The starting design was a 113-residue nanobody placed against a helical face of a phasin domain-containing protein from Chlorogloeopsis. Every structure and effect described here was predicted, with no measured binding data involved.

Target sequence: MHKISNQSIQQSIQHSLLAQKHGDLVFTCGKSLQKHENQTIQEYGSFIEEYSQIIQQYAQESLMYSQLLIYAQNSTMIYSKAVEAHAKAAKAYGMAMRMYKQVVEMIIKGV

Starting nanobody: QVQLVESGGGLVQPGRSLRLSCAASGYDLDFGRPAWYRQAPGKQRELVASIGITGSTTYADSVKGRFTISRDNGKNTVYLQMNSLKPEDTAVYYCNVFPRDYWGQGTQVTVSS

Here is the predicted structure of the unmutated complex.
């Protein structure tokens, strides 16, 4: 009979808030690329901005389930949903930031 | 290795419908921006429709209201529903996924009386 600890609930909330900050960063990165005069770079920027929307959606979902755990500490289902949503946000963040770094390298090299 | 396979083309009369499919392997279409292009003989390849990772869609003016792009999350497949087909829609249709430069081999659509 596992009760999800208060420490685990607080860690889940903090991870969700971090994911929100990641979404904000990716949004800024995407917008920055859209200011470039090259249309192909602008298209990468638009695509990265789409990733920021997905990250923010999953981060908000993760935060919602994490906060529900305050009132449902015996619910492994709610905890699993929070973890799953956070994992999806983190995967999208990693993909977006890898792409952003590659595009910036292309700009610096002039290709 | 990434492969994109188009299917569903054929010969149809004007006003009829076709549904094209693009099945992907080796790449998760949910993390790309799939698109359909077409190329008629002697013309440049042109964008027909695209669908973003958020589900937002873009269409060429010549197909708006007649064509619908969609995706199936469980099948790693993108579709193009083509209604009210016209002879001008005759072309080889290709799928592509941005930002990766992967193309299928194409499927012929012929609209003729």
């Amino acid at each position: 009979m596992h009760k999800i600890s208060n420490q685990s609930i607080q860690q889940s909330i903090q991870h969700s808030l971090l994911a929100q900050k990641h979404g904000d960063l990716v949004f800024t990165c995407g917008k920055s690329l859209q200011k470039h005069e090259n249309q192909t770079i602008q298209e990468y920027g638009s695509f990265i901005e789409e990733y920021s929307q997905i990250i923010q959606q999953y981060a908000q979902e993760s935060l919602m389930y994490s906060q529900l755990l305050i009132y449902a500490q015996n619910s492994t289902m709610i905890y699993s949903k929070a973890v799953e949503a956070h994992a999806k946000a983190a995967k999208a963040y990693g993909m977006a930031m890898r792409m952003y770094k590659q595009v910036v390298e292309m700009i610096i090299k002039g290709v | 290795q990434v492969q994109l396979v188009e299917s569903g083309g054929g010969l149809v009369q004007p006003g009829r419908s076709l549904r094209l499919s693009c099945a992907a392997s080796g790449y998760d279409l949910d993390f790309g921006r799939p698109a359909w292009y077409r190329q008629a003989p002697g013309k440049q390849r042109e964008l027909v429709a695209s669908i973003g990772i958020t589900g937002s869609t873009t269409y060429a003016d010549s197909v708006k209201g007649r064509f619908t792009i969609s995706r199936d999350n469980g099948k790693n497949t993108v579709y193009l529903q083509m209604n009210s087909l016209k002879p001008e829609d005759t072309a080889v249709y290709y799928c592509n996924v941005f930002p990766r430069d992967y193309w299928g081999q194409g499927t012929q659509v012929t609209v003729s009386s």

Numbering runs sequentially along each chain, with no antibody scheme. In CDR1, F31 lay against target Y51, K91 and M95 and made a backbone hydrogen bond to Y51. Nearby R33 formed salt bridges with target E43 and E50, hydrogen-bonded to S46 and leaned on F47. In CDR2, I53 touched target E50, Y51 and I54, with a backbone hydrogen bond to E50, while T54 met target E50 and Q53. In CDR3, F98 covered target E43, Y44 and F47, and P99 touched target Y44, F47 and M99. This design served as the first lead, and mutations always refer to the nanobody.

## Candidate 1: F31I/T54S

F31 had rested on target Y51, K91 and M95, and T54 on target E50 and Q53. Here F31I/T54S lowered predicted binding, and the complex could not be placed with confidence. Both side chains shrank, so lost surface contact is plausible, but either mutation could have been responsible.

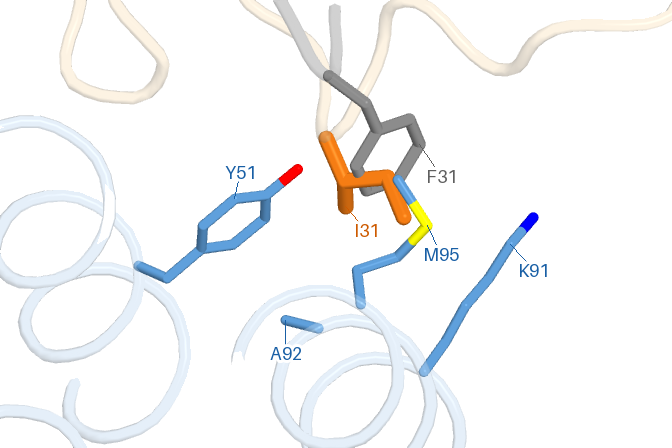
F31I beside target Y51, K91, A92 and M95, with the old side chain gray, the new one orange and target residues blue. Each close-up shows one of several predicted models, with close polar atoms joined by dashes; some don't hold up in repeat predictions, and the text doesn't count them.

## Candidate 2: F98G

The F98 ring had covered target E43, Y44 and F47. The F98G change hurt computed binding, and no reliable arrangement emerged. Glycine probably left the target's aromatic patch uncovered while also loosening CDR3.

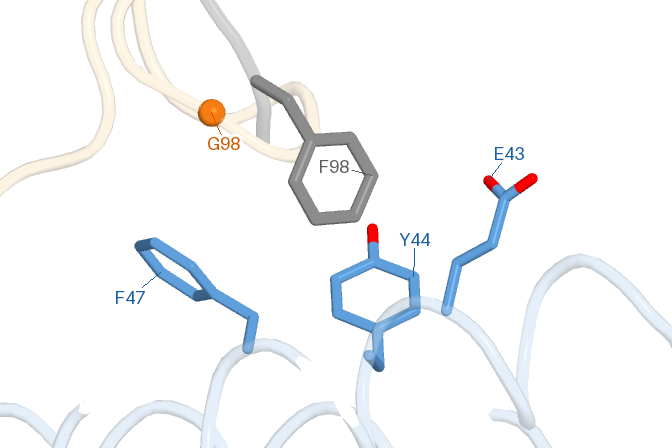
F98G with target E43, Y44 and F47.

## Candidate 3: F98D

This mutation put a carboxylate where the ring had met target E43, Y44 and F47. The variant's predicted affinity was lower than the current lead's, and its placement was uncertain. Aspartate likely suited neither the aromatic rings nor the negative charge of E43.

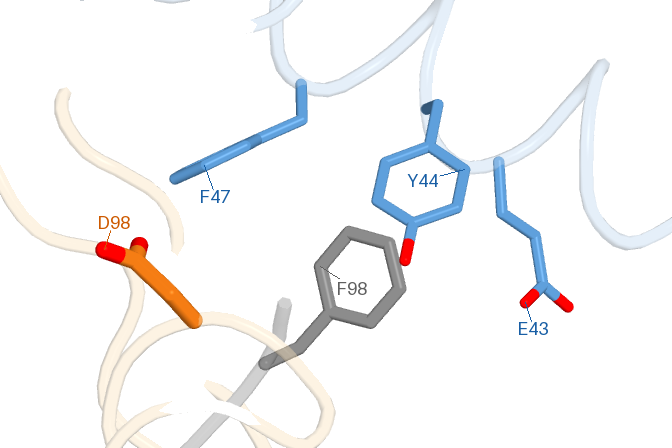
F98D near target E43, Y44 and F47.

## Candidate 4: I53F

Binder I53 had nestled against target E50, Y51 and I54. The model said I53F greatly weakened the interface, leaving no trustworthy binding mode. A phenyl ring may have been too bulky to fit while preserving the backbone hydrogen bond to E50.

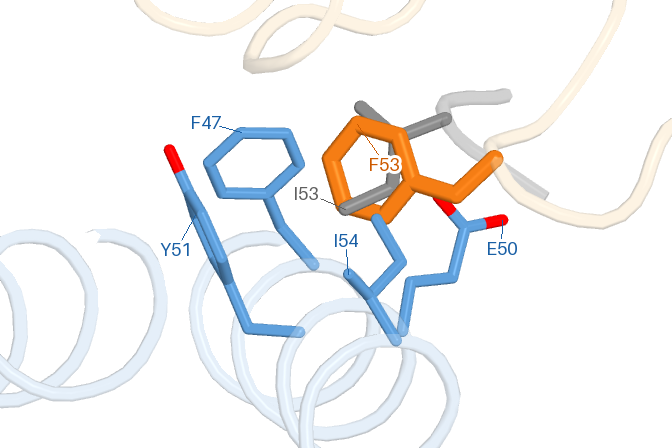
I53F among target F47, E50, Y51 and I54.

## Candidate 5: F98A

Alanine left just a methyl group in place of the ring facing target E43, Y44 and F47. Here F98A reduced predicted binding, with no dependable docking. Being nonpolar was apparently not enough without the length to reach the target.

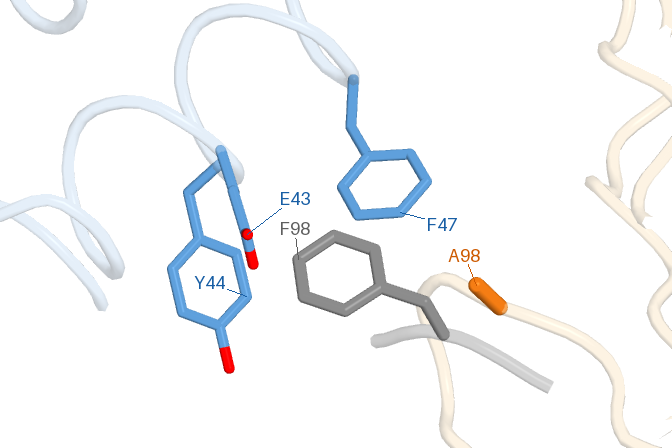
F98A opposite target E43, Y44 and F47.

## Candidate 6: R33S

R33 had paired with target E43 and E50 and also contacted S46 and F47. The R33S change hurt computed binding badly, and the nanobody's position became uncertain. Short, neutral serine presumably could neither balance the acidic surface nor lie along F47.

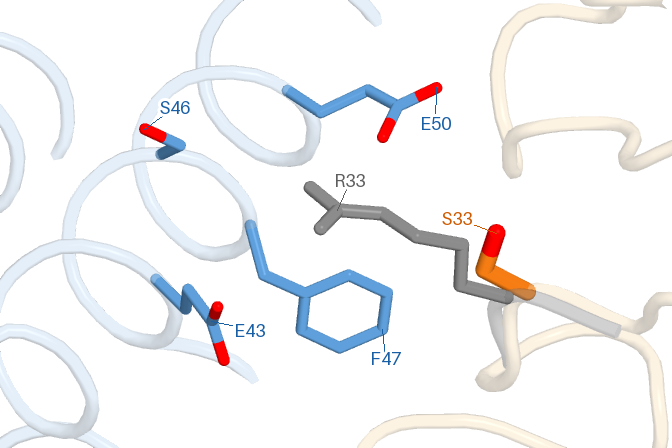
R33S with target E43, S46, F47 and E50.

## Candidate 7: R33Y

Tyrosine replaced the same arginine, which had spanned target E43, S46, F47 and E50. Predicted affinity fell below the current lead's, and no convincing complex formed. The smaller loss than with serine suggests that bulk helped somewhat, although tyrosine cannot make a salt bridge.

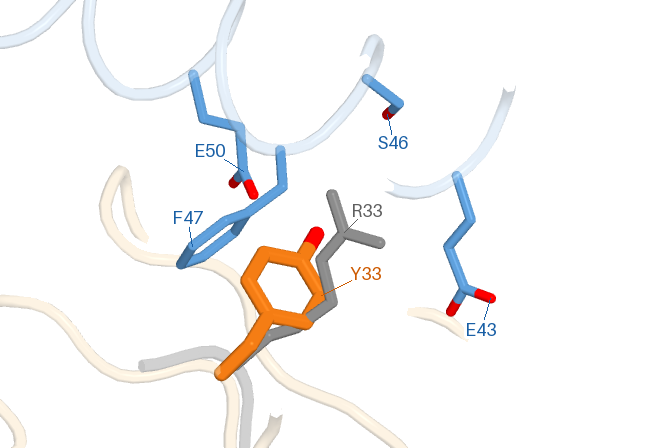
R33Y laid onto the earlier design's pose, with target E43, S46, F47 and E50.

## Candidate 8: P99H

Binder P99 had sat against target Y44, F47 and M99. The model said P99H weakened the interface, and it gave no firm placement. Histidine is larger and more polar and lacks proline's backbone restraint, any of which might have disturbed this hydrophobic contact.

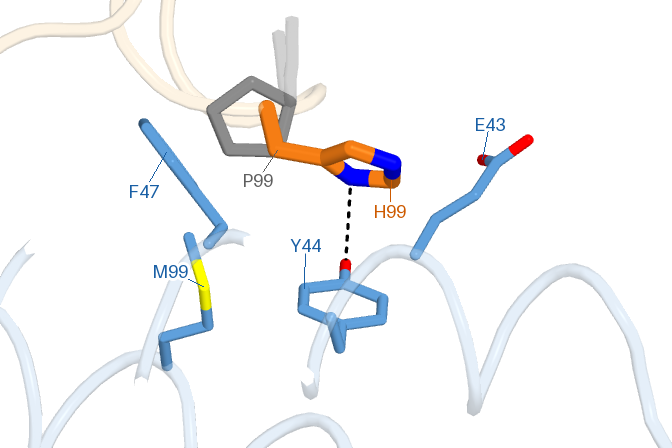
P99H near target E43, Y44, F47 and M99.

## Candidate 9: G32L

G32 had only grazed target F47. Here G32L kept predicted binding about steady. Leucine also just brushed F47, while binder T54 picked up a contact with target I54. The added bulk seemingly found little to grip, and the mutation was not kept.

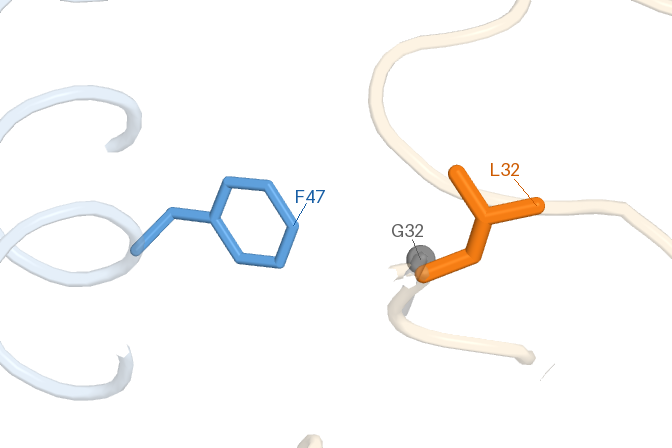
G32L beside target F47.

## Candidate 10: R33K/G52R

R33 had engaged target E43, S46, F47 and E50, whereas G52 had skimmed E50. The R33K/G52R change hurt computed binding and left the docking unresolved. Extra positive charge near the glutamates was evidently not sufficient. Lysine may have missed arginine's hydrogen-bond geometry, or the new arginine may have crowded CDR2.

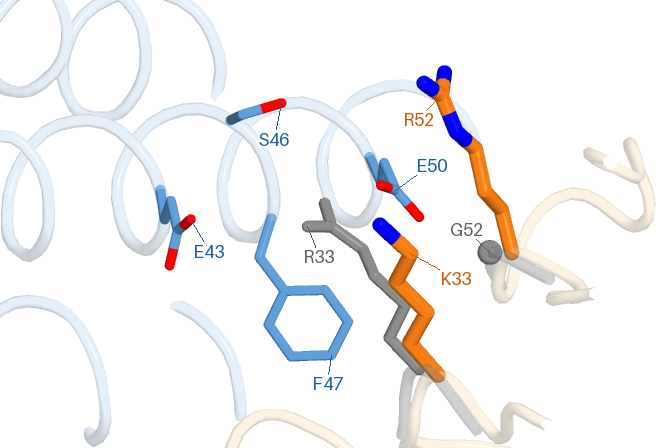
R33K/G52R with target E43, S46, F47 and E50.

## Candidate 11: F98Y

This mutation added a hydroxyl to the ring lying against target E43, Y44 and F47. The variant's predicted affinity was far lower than the current lead's, with no credible binding mode. The hydroxyl may have clashed or been buried without a partner, though the contacts cannot explain so large a loss.

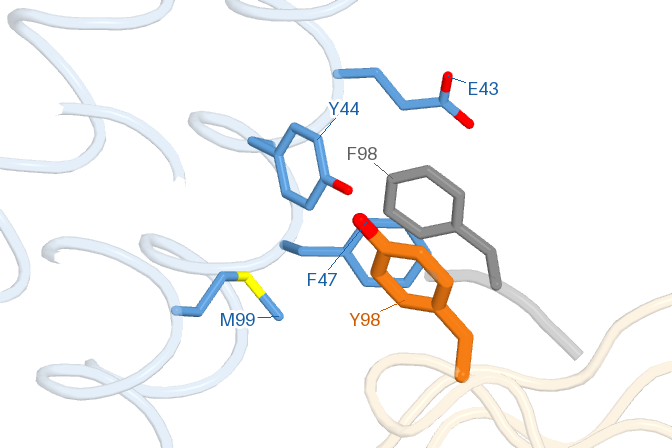
F98Y among target E43, Y44, F47 and M99.

## Candidate 12: P34V/F98M

P34 had made no consistent target contact, while F98 had touched target E43, Y44 and F47. The model said P34V/F98M greatly strengthened the interface, and this design became the current lead.

V34 still made no lasting contact, and M98 touched only target F47. Binder F31 gained target I54, Y58 and K88, giving up its packing against Y51 but keeping the backbone hydrogen bond. R33 lost its salt bridge to target E43, and P99 lost target Y44.

The nanobody appears to have settled a little differently. Flexible methionine may have kept F47 covered while allowing that shift, or replacing proline may have freed CDR1. Neither mutation was tested alone, so the credit belongs to the pair.

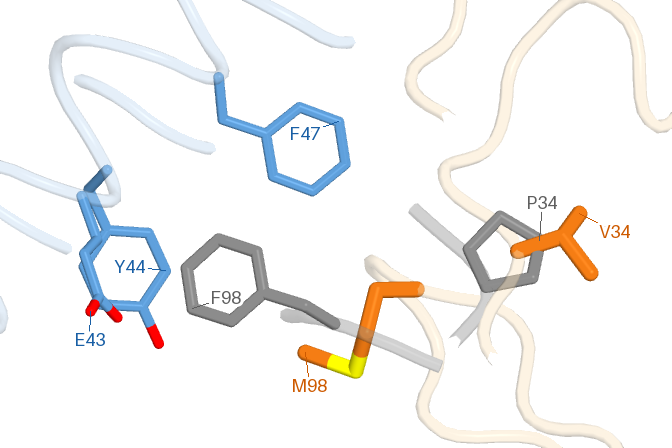
F98M and P34V, with target E43, Y44 and F47.

## Candidate 13: T54P

Binder T54 had rested against target E50 and Q53. Here T54P raised predicted binding and was carried forward. Proline touched the same residues, so new contacts do not explain the gain. It may have stiffened the CDR2 turn in a shape that suited the helix.

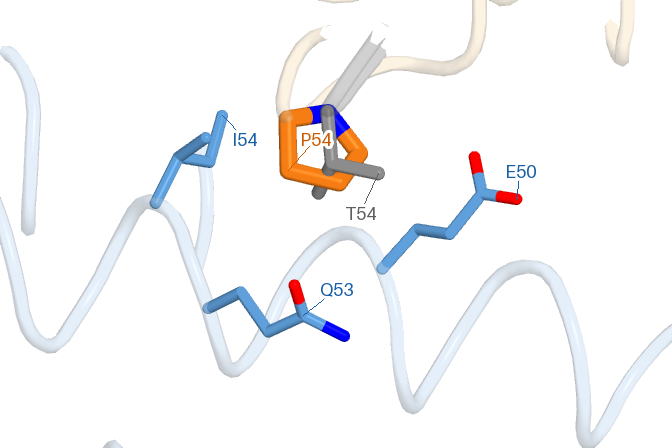
T54P beside target E50, Q53 and I54.

## Candidate 14: F31R

In the current lead, F31 lay among target I54, Y58, K88, K91, A92 and M95, with its backbone bonded to Y51. The F31R change sharply hurt computed binding, and the complex lost any reliable placement. Arginine probably filled this hydrophobic recess poorly and brought positive charge too near the lysines.

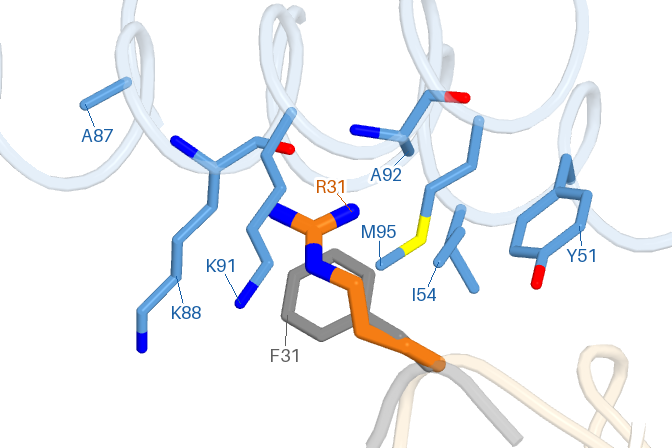
F31R laid onto the earlier design's pose, with target Y51, I54, A87, K88, K91, A92 and M95.

## Candidate 15: Y27F/P99F

Y27 had lightly touched target Y51, and binder P99 had sat on target F47 and M99. Predicted affinity dropped far below the current lead's, without a clear docking. Together with P99H, this hints that a larger ring at position 99 fits poorly, although losing the Y27 hydroxyl could also have mattered.

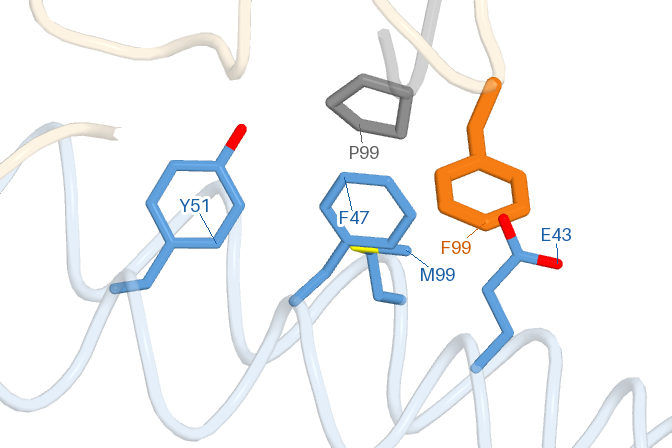
P99F laid onto the earlier design's pose, with target E43, F47, Y51 and M99.

## Candidate 16: I53V/R100L

Binder I53 had contacted target E50, Y51 and I54, while R100 had no regular partner on the target. The model said I53V/R100L severely weakened the interface, and the placement was unreliable. Valine may have underfilled its site, and losing arginine may have altered CDR3 or the overall charge, but this candidate could not separate those effects.

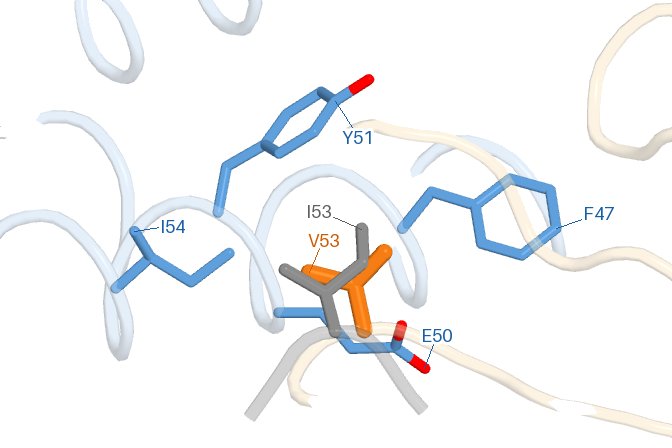
I53V with target F47, E50, Y51 and I54.

## Candidate 17: D30S/P54M

D30 had brushed target I54 and Y58, and binder P54 had met target E50 and Q53. Here D30S/P54M lowered predicted binding steeply. S30 grazed only target I54, while M54 touched target Q53 and I54 but no longer E50. Losing proline's restraint would fit the earlier T54P result, though D30S may share the blame.

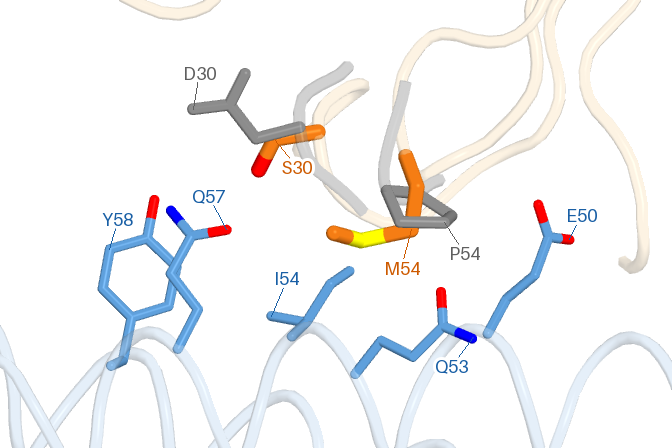
P54M and D30S, with target E50, Q53, I54, Q57 and Y58.

## Candidate 18: G52S

G52 had made only glancing contact with target E50. The G52S change helped computed binding and joined the current lead. Serine's contact with E50 was just as faint, so the contacts offer no explanation. A small side chain may have steadied CDR2 without the crowding that arginine risked.

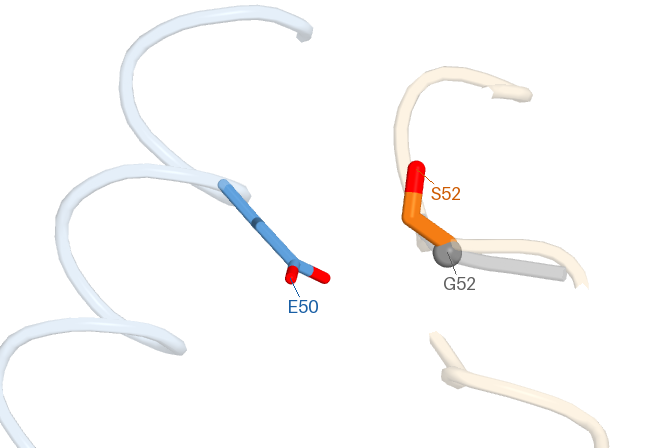
G52S next to target E50.

## Candidate 19: I53V

This time valine alone replaced the isoleucine facing target E50, Y51 and I54. The variant's predicted affinity was lower than the current lead's, so isoleucine stayed. V53 kept the same neighbors and the backbone hydrogen bond, but being a carbon smaller, it probably fitted less snugly. With I53F, this suggests a narrow size preference.

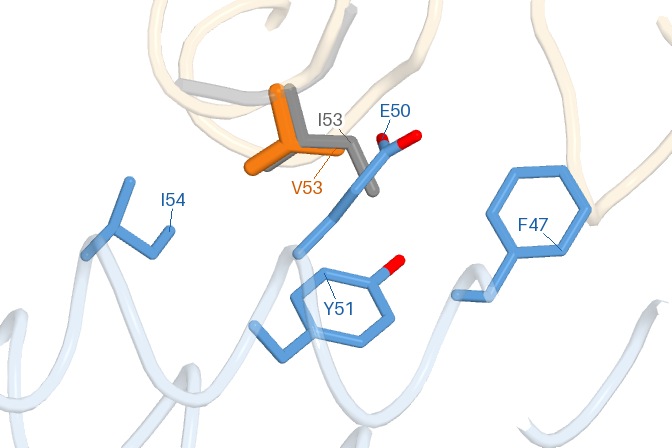
I53V against target F47, E50, Y51 and I54.

## The final design

The best design was candidate 18, carrying P34V/G52S/T54P/F98M. It was predicted to bind far better than the start, with a confidently modelled interface.

Final nanobody: QVQLVESGGGLVQPGRSLRLSCAASGYDLDFGRVAWYRQAPGKQRELVASISIPGSTTYADSVKGRFTISRDNGKNTVYLQMNSLKPEDTAVYYCNVMPRDYWGQGTQVTVSS

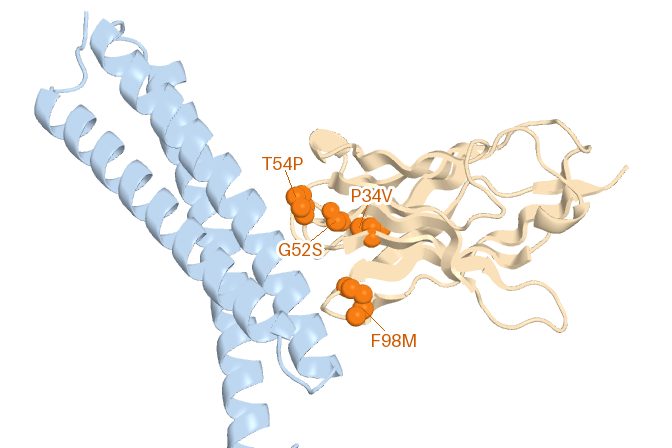
The whole final complex, with the target pale blue, the binder pale orange and side chains that differ from the start as orange spheres.

## What this target wants

The predictions favor hydrophobic side chains fitted closely to the helices, plus a well-placed positive charge. Binder F31 carries one end of the interface, sitting among target I54, K88, K91, A92 and M95 with its backbone bonded to Y51. Binder R33 pairs with target E50, hydrogen-bonds to S46 and lies on F47, while its salt bridge to E43 appears dispensable.

In CDR2, the predictions favor isoleucine at 53 against target E50, Y51 and I54, flanked by small serine at 52 and rigid proline at 54. In CDR3, they favor nonpolar cover for target F47, supplied by methionine at 98 (tested only alongside V34) and by proline at 99, which also meets target M99.

They argue against arginine at binder position 31, serine or tyrosine at 33, and enlarging or trimming isoleucine at 53. They also disfavor tiny, acidic or tyrosine side chains at 98, and bulkier rings in place of proline at 99.